Side-chain choices for a minibinder against a DUF1877 protein

The surface this binder covers, on a DUF1877 domain-containing protein from Streptomycetaceae, is mostly loops. It includes the start of the chain, a stretch rich in proline and glycine, several aromatic side chains and two glutamates.

The target sequence is: MAVTQQLARIPAEYLASCRQAAGTSPVGDPRWDPPAADVLDLDWAPFLIERVCELGGLDDVHRNALRLALEGDTAIDLAFLHTHPHDIAPFGPKPTALSAAQVAQVAEVVERIDFPALLATLPEDESEAASLIGEGAEGIVGGVRRYVREHFDALRAFYRAASQRQFLVVLWWD

The starting binder, 71 residues long, is: MTEEEIEAAQRVIRAELEEMHEAGATVRELHATLQRYVAKLPLTDAQERDLYLWYVRFLFVLFRKKRARQQ

Modelled complex:
Amino acid sequence: MAVTQQLARIPAEYLASCRQAAGTSPVGDPRWDPPAADVLDLDWAPFLIERVCELGGLDDVHRNALRLALEGDTAIDLAFLHTHPHDIAPFGPKPTALSAAQVAQVAEVVERIDFPALLATLPEDESEAASLIGEGAEGIVGGVRRYVREHFDALRAFYRAASQRQFLVVLWWD
Amino acid sequence: MTEEEIEAAQRVIRAELEEMHEAGATVRELHATLQRYVAKLPLTDAQERDLYLWYVRFLFVLFRKKRARQQ
């Protein structure tokens, strides 16, 4: 059984409604069910994306913004999503979130990362590239380069749309 | 805790989780064991989150080794 990185882009009103539902439910049920079109499953790509950026020499300012995009922030209280038996992340760290303002900031930075250029710093041989990345990358079917590139592109598009819609983002592992 | 103390704890936790996995433990059982350690360790909130991220990364490595061997 795998535990993978999930992101949901939602309006603040939706999160508020889930909080209210949990508060009025005798069992704390937040009725968390964001639309599938607004949920991104990054699998384990966050670990590999960060490693590619590190190997490619991405500067600390961009790396810190990317880390925020992948890990979120604890400023928004999400305890109501992390309470048995309605815990959205029962086998991972506590859920985190980014405010709409943080989403806009992160989206701008992620848009500017030249990820193809970072990937180009890796050896062309897929086995050698996977070895440099490490962290289980050698087990990726279909090639590590393609895997990481596709997930980074999905991340960029996800945050772009979230920013344009002035949504917040909730992050969890499930 | 210091970074050195956390790394030492990670080595102890890894060894127990590896043993449990070899014995057929479920992800639920592995997570319960991690929670037991987290409850005993004087971690800041940030350190606790980092330990859970380390644990998720460890699960990925553990399960993906199986696929690599089956090539």

Every verdict on binding here comes from computation, as does every structure, and none is measured. Each design makes substitutions in the parent sequence, meaning the best binder so far.

Is tyrosine in place of His31 predicted to improve binding, or is it a liability? Result: neither, it's neutral. On the binder's second helix, histidine touches target Phe91 and hydrogen-bonds to the backbone of target Pro90. Tyrosine gives up the bond but lies along target residues 90 to 92, apparently an even trade.

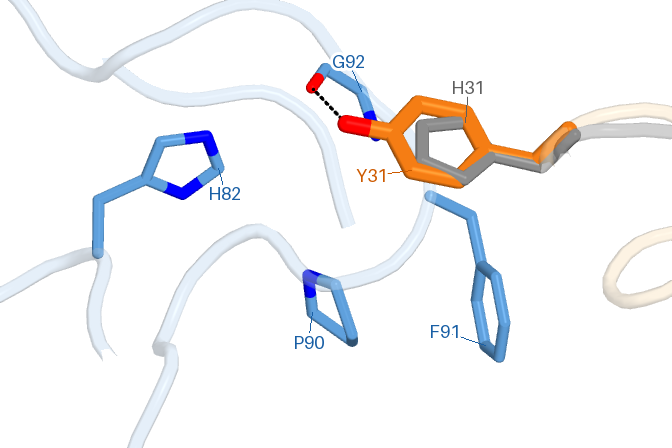
Tyrosine (orange) in place of His31 (gray), with target Pro90, Phe91 and Gly92 (blue). In every panel, a dashed line is a polar contact in that particular model; the text counts only contacts that most of the models share.

Is a design with proline in place of Arg49, phenylalanine in place of Val56 and lysine in place of Arg64 better, worse or tied? Result: predicted to be worse. In the parent, these third-helix positions meet target residues including Glu71, Phe47 and Trp44, respectively. The variant cannot be placed reliably, so contacts offer no explanation, though proline may disturb the helix.

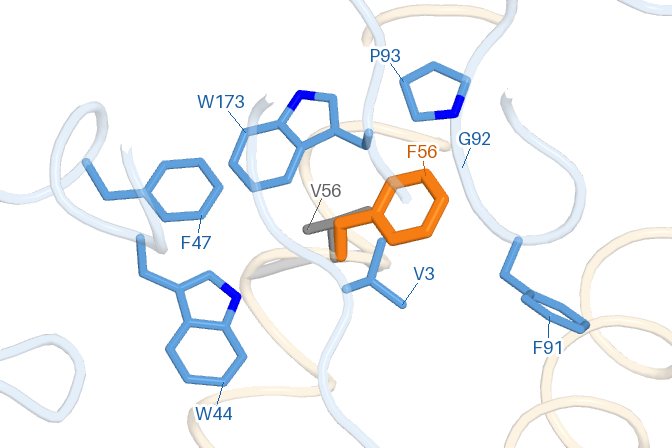
Phenylalanine in place of Val56, laid onto the parent's pose near target Phe47 and Trp173.

Does glutamine in place of Tyr52 leave predicted affinity intact? Result: yes. The tyrosine, on the third helix, rests against target Gly92 and Pro93, while glutamine reaches only the proline. The ring seems dispensable.

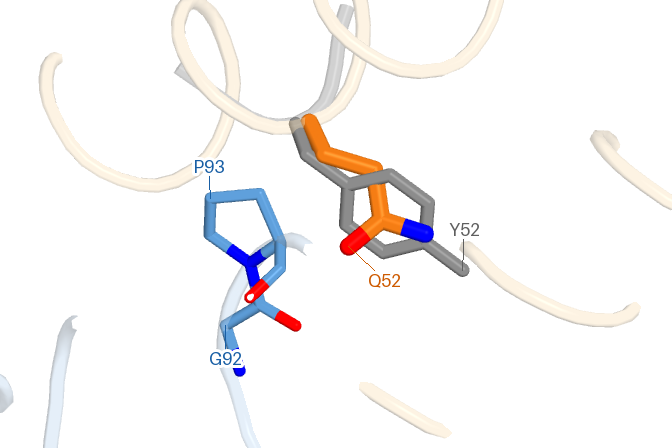
Glutamine in place of Tyr52, beside target Gly92 and Pro93.

Where does tyrosine in place of Arg57 land relative to the parent sequence? Result: above it in predicted binding. Both side chains reach target Phe47 from the third helix, but tyrosine exchanges a salt bridge with target Glu135 for a hydrogen bond to its backbone. Arg14, on the binder's first helix, takes over the salt bridge. The gain may come from pairing aromatic rings while the glutamate keeps a partner. This design becomes the parent.

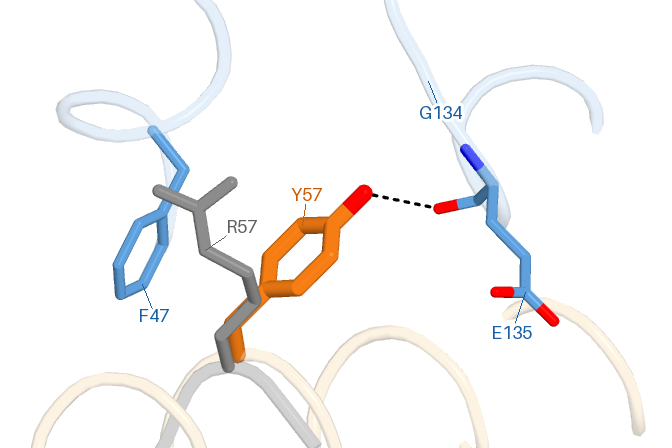
Tyrosine in place of Arg57, with target Phe47 and Glu135.

Does asparagine in place of Val61 help binding or hurt it? Result: it is a large predicted liability. Valine sits on the third helix against target Glu135, and the variant has no dependable pose to compare. Asparagine's polarity and poor fit to helices are possible causes.

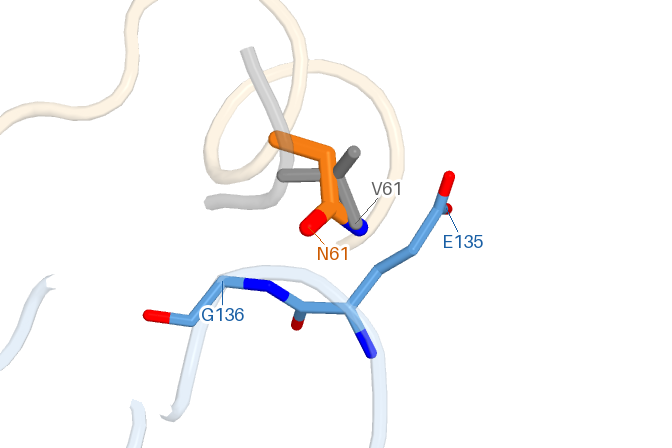
Asparagine in place of Val61, near target Glu135 and Gly136.

Is alanine in place of Val27 better, worse or a tie? Result: worse, by prediction. From the second helix, valine touches target Met1 and Phe91. Alanine reaches only the methionine, suggesting that the nonpolar contact with the ring matters.

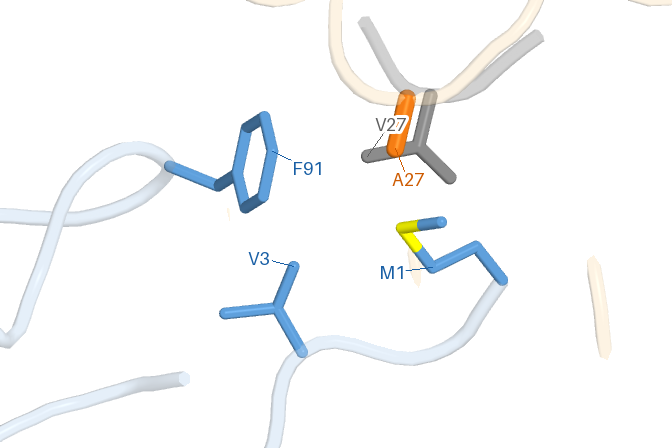
Alanine in place of Val27, with target Met1 and Phe91.

Does leucine in place of Val61 preserve affinity? Result: no, predicted affinity drops. Leucine meets target Glu135 as valine does, but the binder's neighboring Phe60 loses touch with target Ile140. The longer side chain may shift the local fit.

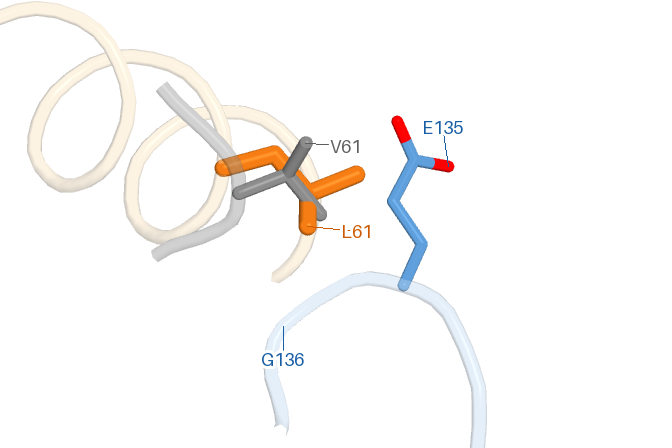
Leucine in place of Val61, beside target Glu135 and Gly136.

Where does asparagine in place of Phe60 stand against the parent? Result: far above it in predicted binding. Phenylalanine, on the third helix, lies against target Trp44, Leu48, Gly136 and Ile140. Asparagine keeps only the tryptophan contact and adds a hydrogen bond to the backbone of target Val3. A small amide that can pair with the backbone seems to suit this spot better than a bulky ring. The substitution is carried forward.

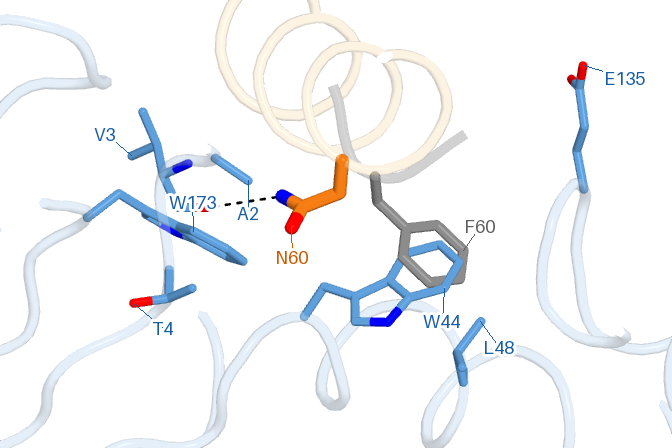
Asparagine in place of Phe60, with target Val3, Trp44 and Leu48.

Do valine in place of Phe58, aspartate in place of Phe63 and valine in place of Arg64 improve binding, or are they a liability? Result: they improve predicted binding. All lie on the third helix, where position 58 has no lasting target contact before or after. Asp63 turns a simple contact with target Ala2 into a backbone hydrogen bond. Val64 gives up arginine's salt bridge with target Asp43, stays against target Trp44 and adds target Gly139. No one substitution can take the credit, and all three enter the parent sequence.

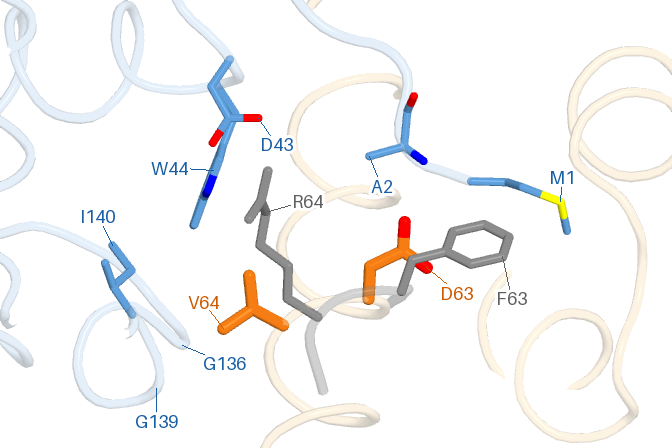
Valine in place of Arg64 and aspartate in place of Phe63, with target Ala2, Asp43, Trp44 and Gly139.

Does glutamate in place of Asp63 come out better, worse or tied? Result: a predicted tie. The longer acid loses the bond to target Ala2 and only grazes target Met1, so that bond appears not to be essential. The parent keeps aspartate.

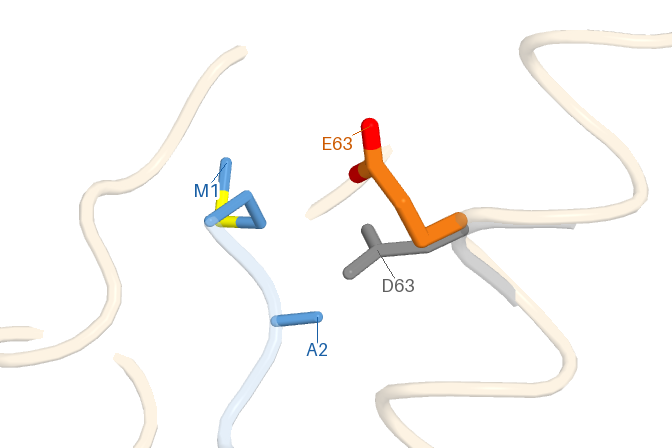
Glutamate in place of Asp63, near target Met1 and Ala2.

Does affinity hold with lysine in place of Leu53, tryptophan in place of Val56 and isoleucine in place of Tyr57? Result: no, predicted affinity falls sharply. Lysine forms a salt bridge with target Glu71 but loses leucine's contacts with target Pro93 and Trp173. Tryptophan keeps valine's partners and adds target Gly92 and Pro93. Isoleucine retains target Phe47 but loses target Trp44 and the bond to target Glu135. The added contacts apparently cannot offset the lost ones, though the blame cannot be divided.

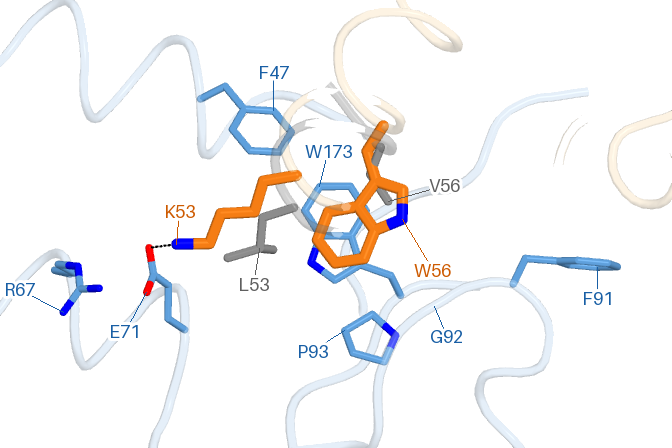
Tryptophan in place of Val56 and lysine in place of Leu53, with target Phe47, Glu71, Pro93 and Trp173.

Where does histidine in place of Tyr52 land relative to the parent? Result: on par in predicted binding. Histidine keeps the contact with target Pro93 and adds target Gly92. As with glutamine, the position seems tolerant, and tyrosine stays.

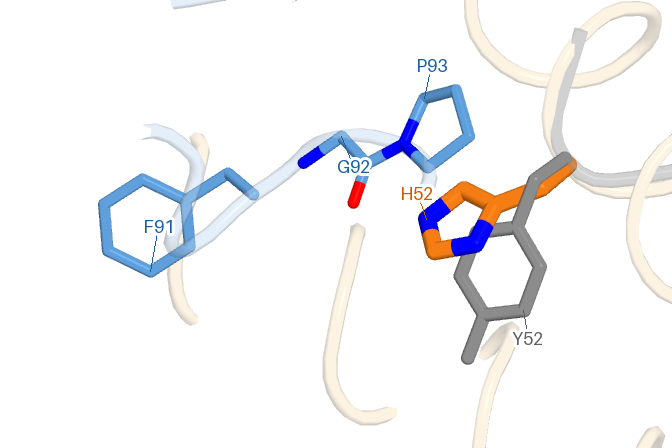
Histidine in place of Tyr52, beside target Gly92 and Pro93.

Are arginine in place of Val27, phenylalanine in place of Asn60 and histidine in place of Val61 an improvement or a liability? Result: a severe predicted liability. Arginine keeps target Phe91 and bonds to the backbone of target Ala2, while histidine bonds to target Glu135 but leaves target Trp44. Phenylalanine forfeits the bond to target Val3, and binder Tyr57 and Val64 also part from the tryptophan. The earlier single substitution makes position 60 a likely contributor, though the others may share the cost.

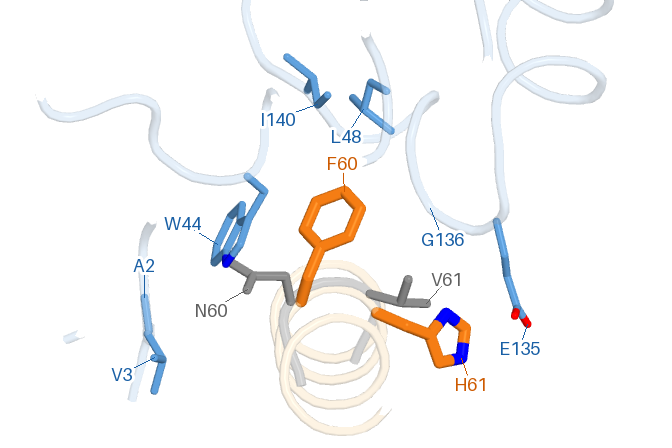
Phenylalanine in place of Asn60 and histidine in place of Val61, with target Val3, Trp44 and Glu135.

Is a design with phenylalanine in place of His31, aspartate in place of Arg49 and threonine in place of Tyr57 better, worse or tied? Result: computed to be worse. Phenylalanine keeps target Phe91 and adds target Gly92. Aspartate loses arginine's bonds to the backbone of target Glu71 and Lys94, and threonine holds target Phe47 without reaching target Trp44 or Glu135. Shortening these two side chains plausibly explains the decline, but neither change is tested alone.

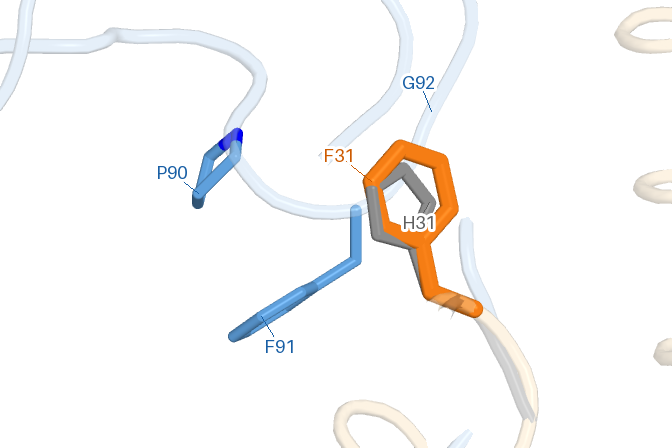
Phenylalanine in place of His31, with target Pro90, Phe91 and Gly92.

Does tryptophan in place of Val27 leave affinity intact? Result: no, modelled affinity drops. Tryptophan leaves target Phe91 for target Ala2 and Val3, and bonds to the backbone of target Met1. Meanwhile binder Tyr57 and Asp63 lose their hydrogen bonds to the target, which suggests that the large ring unsettles the third helix's fit.

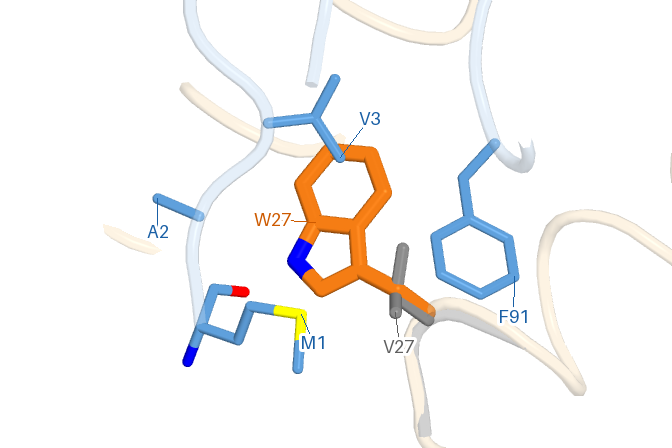
Tryptophan in place of Val27, with target Met1, Ala2, Val3 and Phe91.

Where do glutamate in place of Arg14, asparagine in place of His31 and isoleucine in place of Val64 leave the binder? Result: below the parent in predicted binding. Asparagine still touches target Phe91, and isoleucine adds target Gly136 to valine's contacts. Glutamate replaces the salt bridge to target Glu135 with two neighboring negative charges. That repulsion is the likeliest cause, although this design does not isolate it.

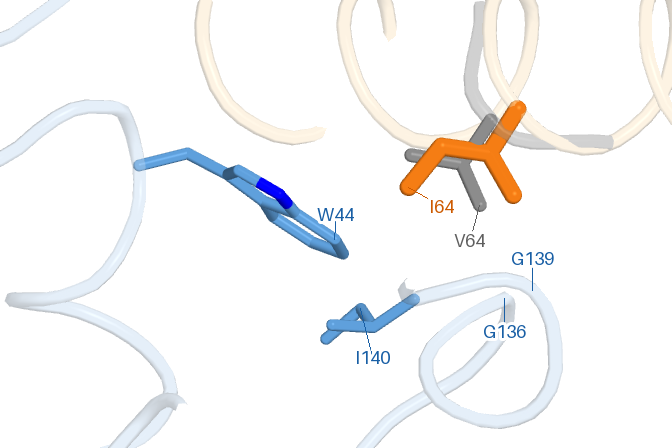
Isoleucine in place of Val64, with target Trp44, Gly136 and Gly139.

Does isoleucine in place of Asn60 improve binding, or is it a liability? Result: it's a predicted liability. Isoleucine still meets target Trp44, but its side chain cannot hydrogen-bond to target Val3, and binder Val61 and Val64 lose the tryptophan. Since isoleucine and asparagine are broadly similar in size, the amide itself probably matters.

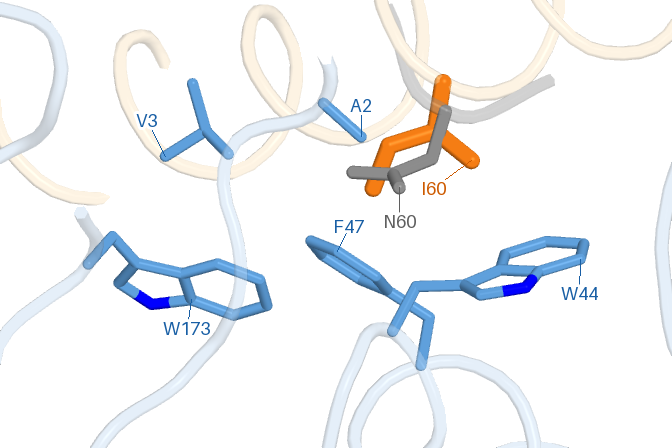
Isoleucine in place of Asn60, with target Val3 and Trp44.

The best design overall carries Tyr57, Val58, Asn60, Asp63 and Val64, and is predicted to bind far better than the start, with a confidently modelled interface.

Its sequence is: MTEEEIEAAQRVIRAELEEMHEAGATVRELHATLQRYVAKLPLTDAQERDLYLWYVYVLNVLDVKKRARQQ

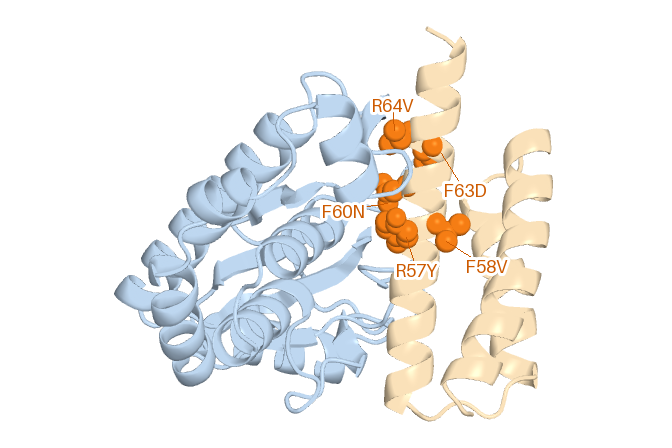
The final complex, with the target in pale blue, the binder in pale orange and side chains that differ from the start as orange spheres.

The predictions favor an interface carried by the binder's third helix. Leu53 and Val56 provide nonpolar cover for target Trp173, while Tyr57 and Asn60 each combine contact with target aromatics and a hydrogen bond to the target's backbone. Valines at binder positions 61 and 64 rest against target Trp44. From the other helices, Val27 meets target Phe91 and Arg14 offers a positive charge to target Glu135. Binder positions 31, 52 and 63 accept the single substitutions tried there.

The predictions argue against phenylalanine or isoleucine at binder position 60, leucine or asparagine at 61, and a much smaller or larger side chain at 27. Less certainly, because the evidence comes from combined substitutions, they also argue against acids at 14 and 49 and against giving up the tyrosine at 57.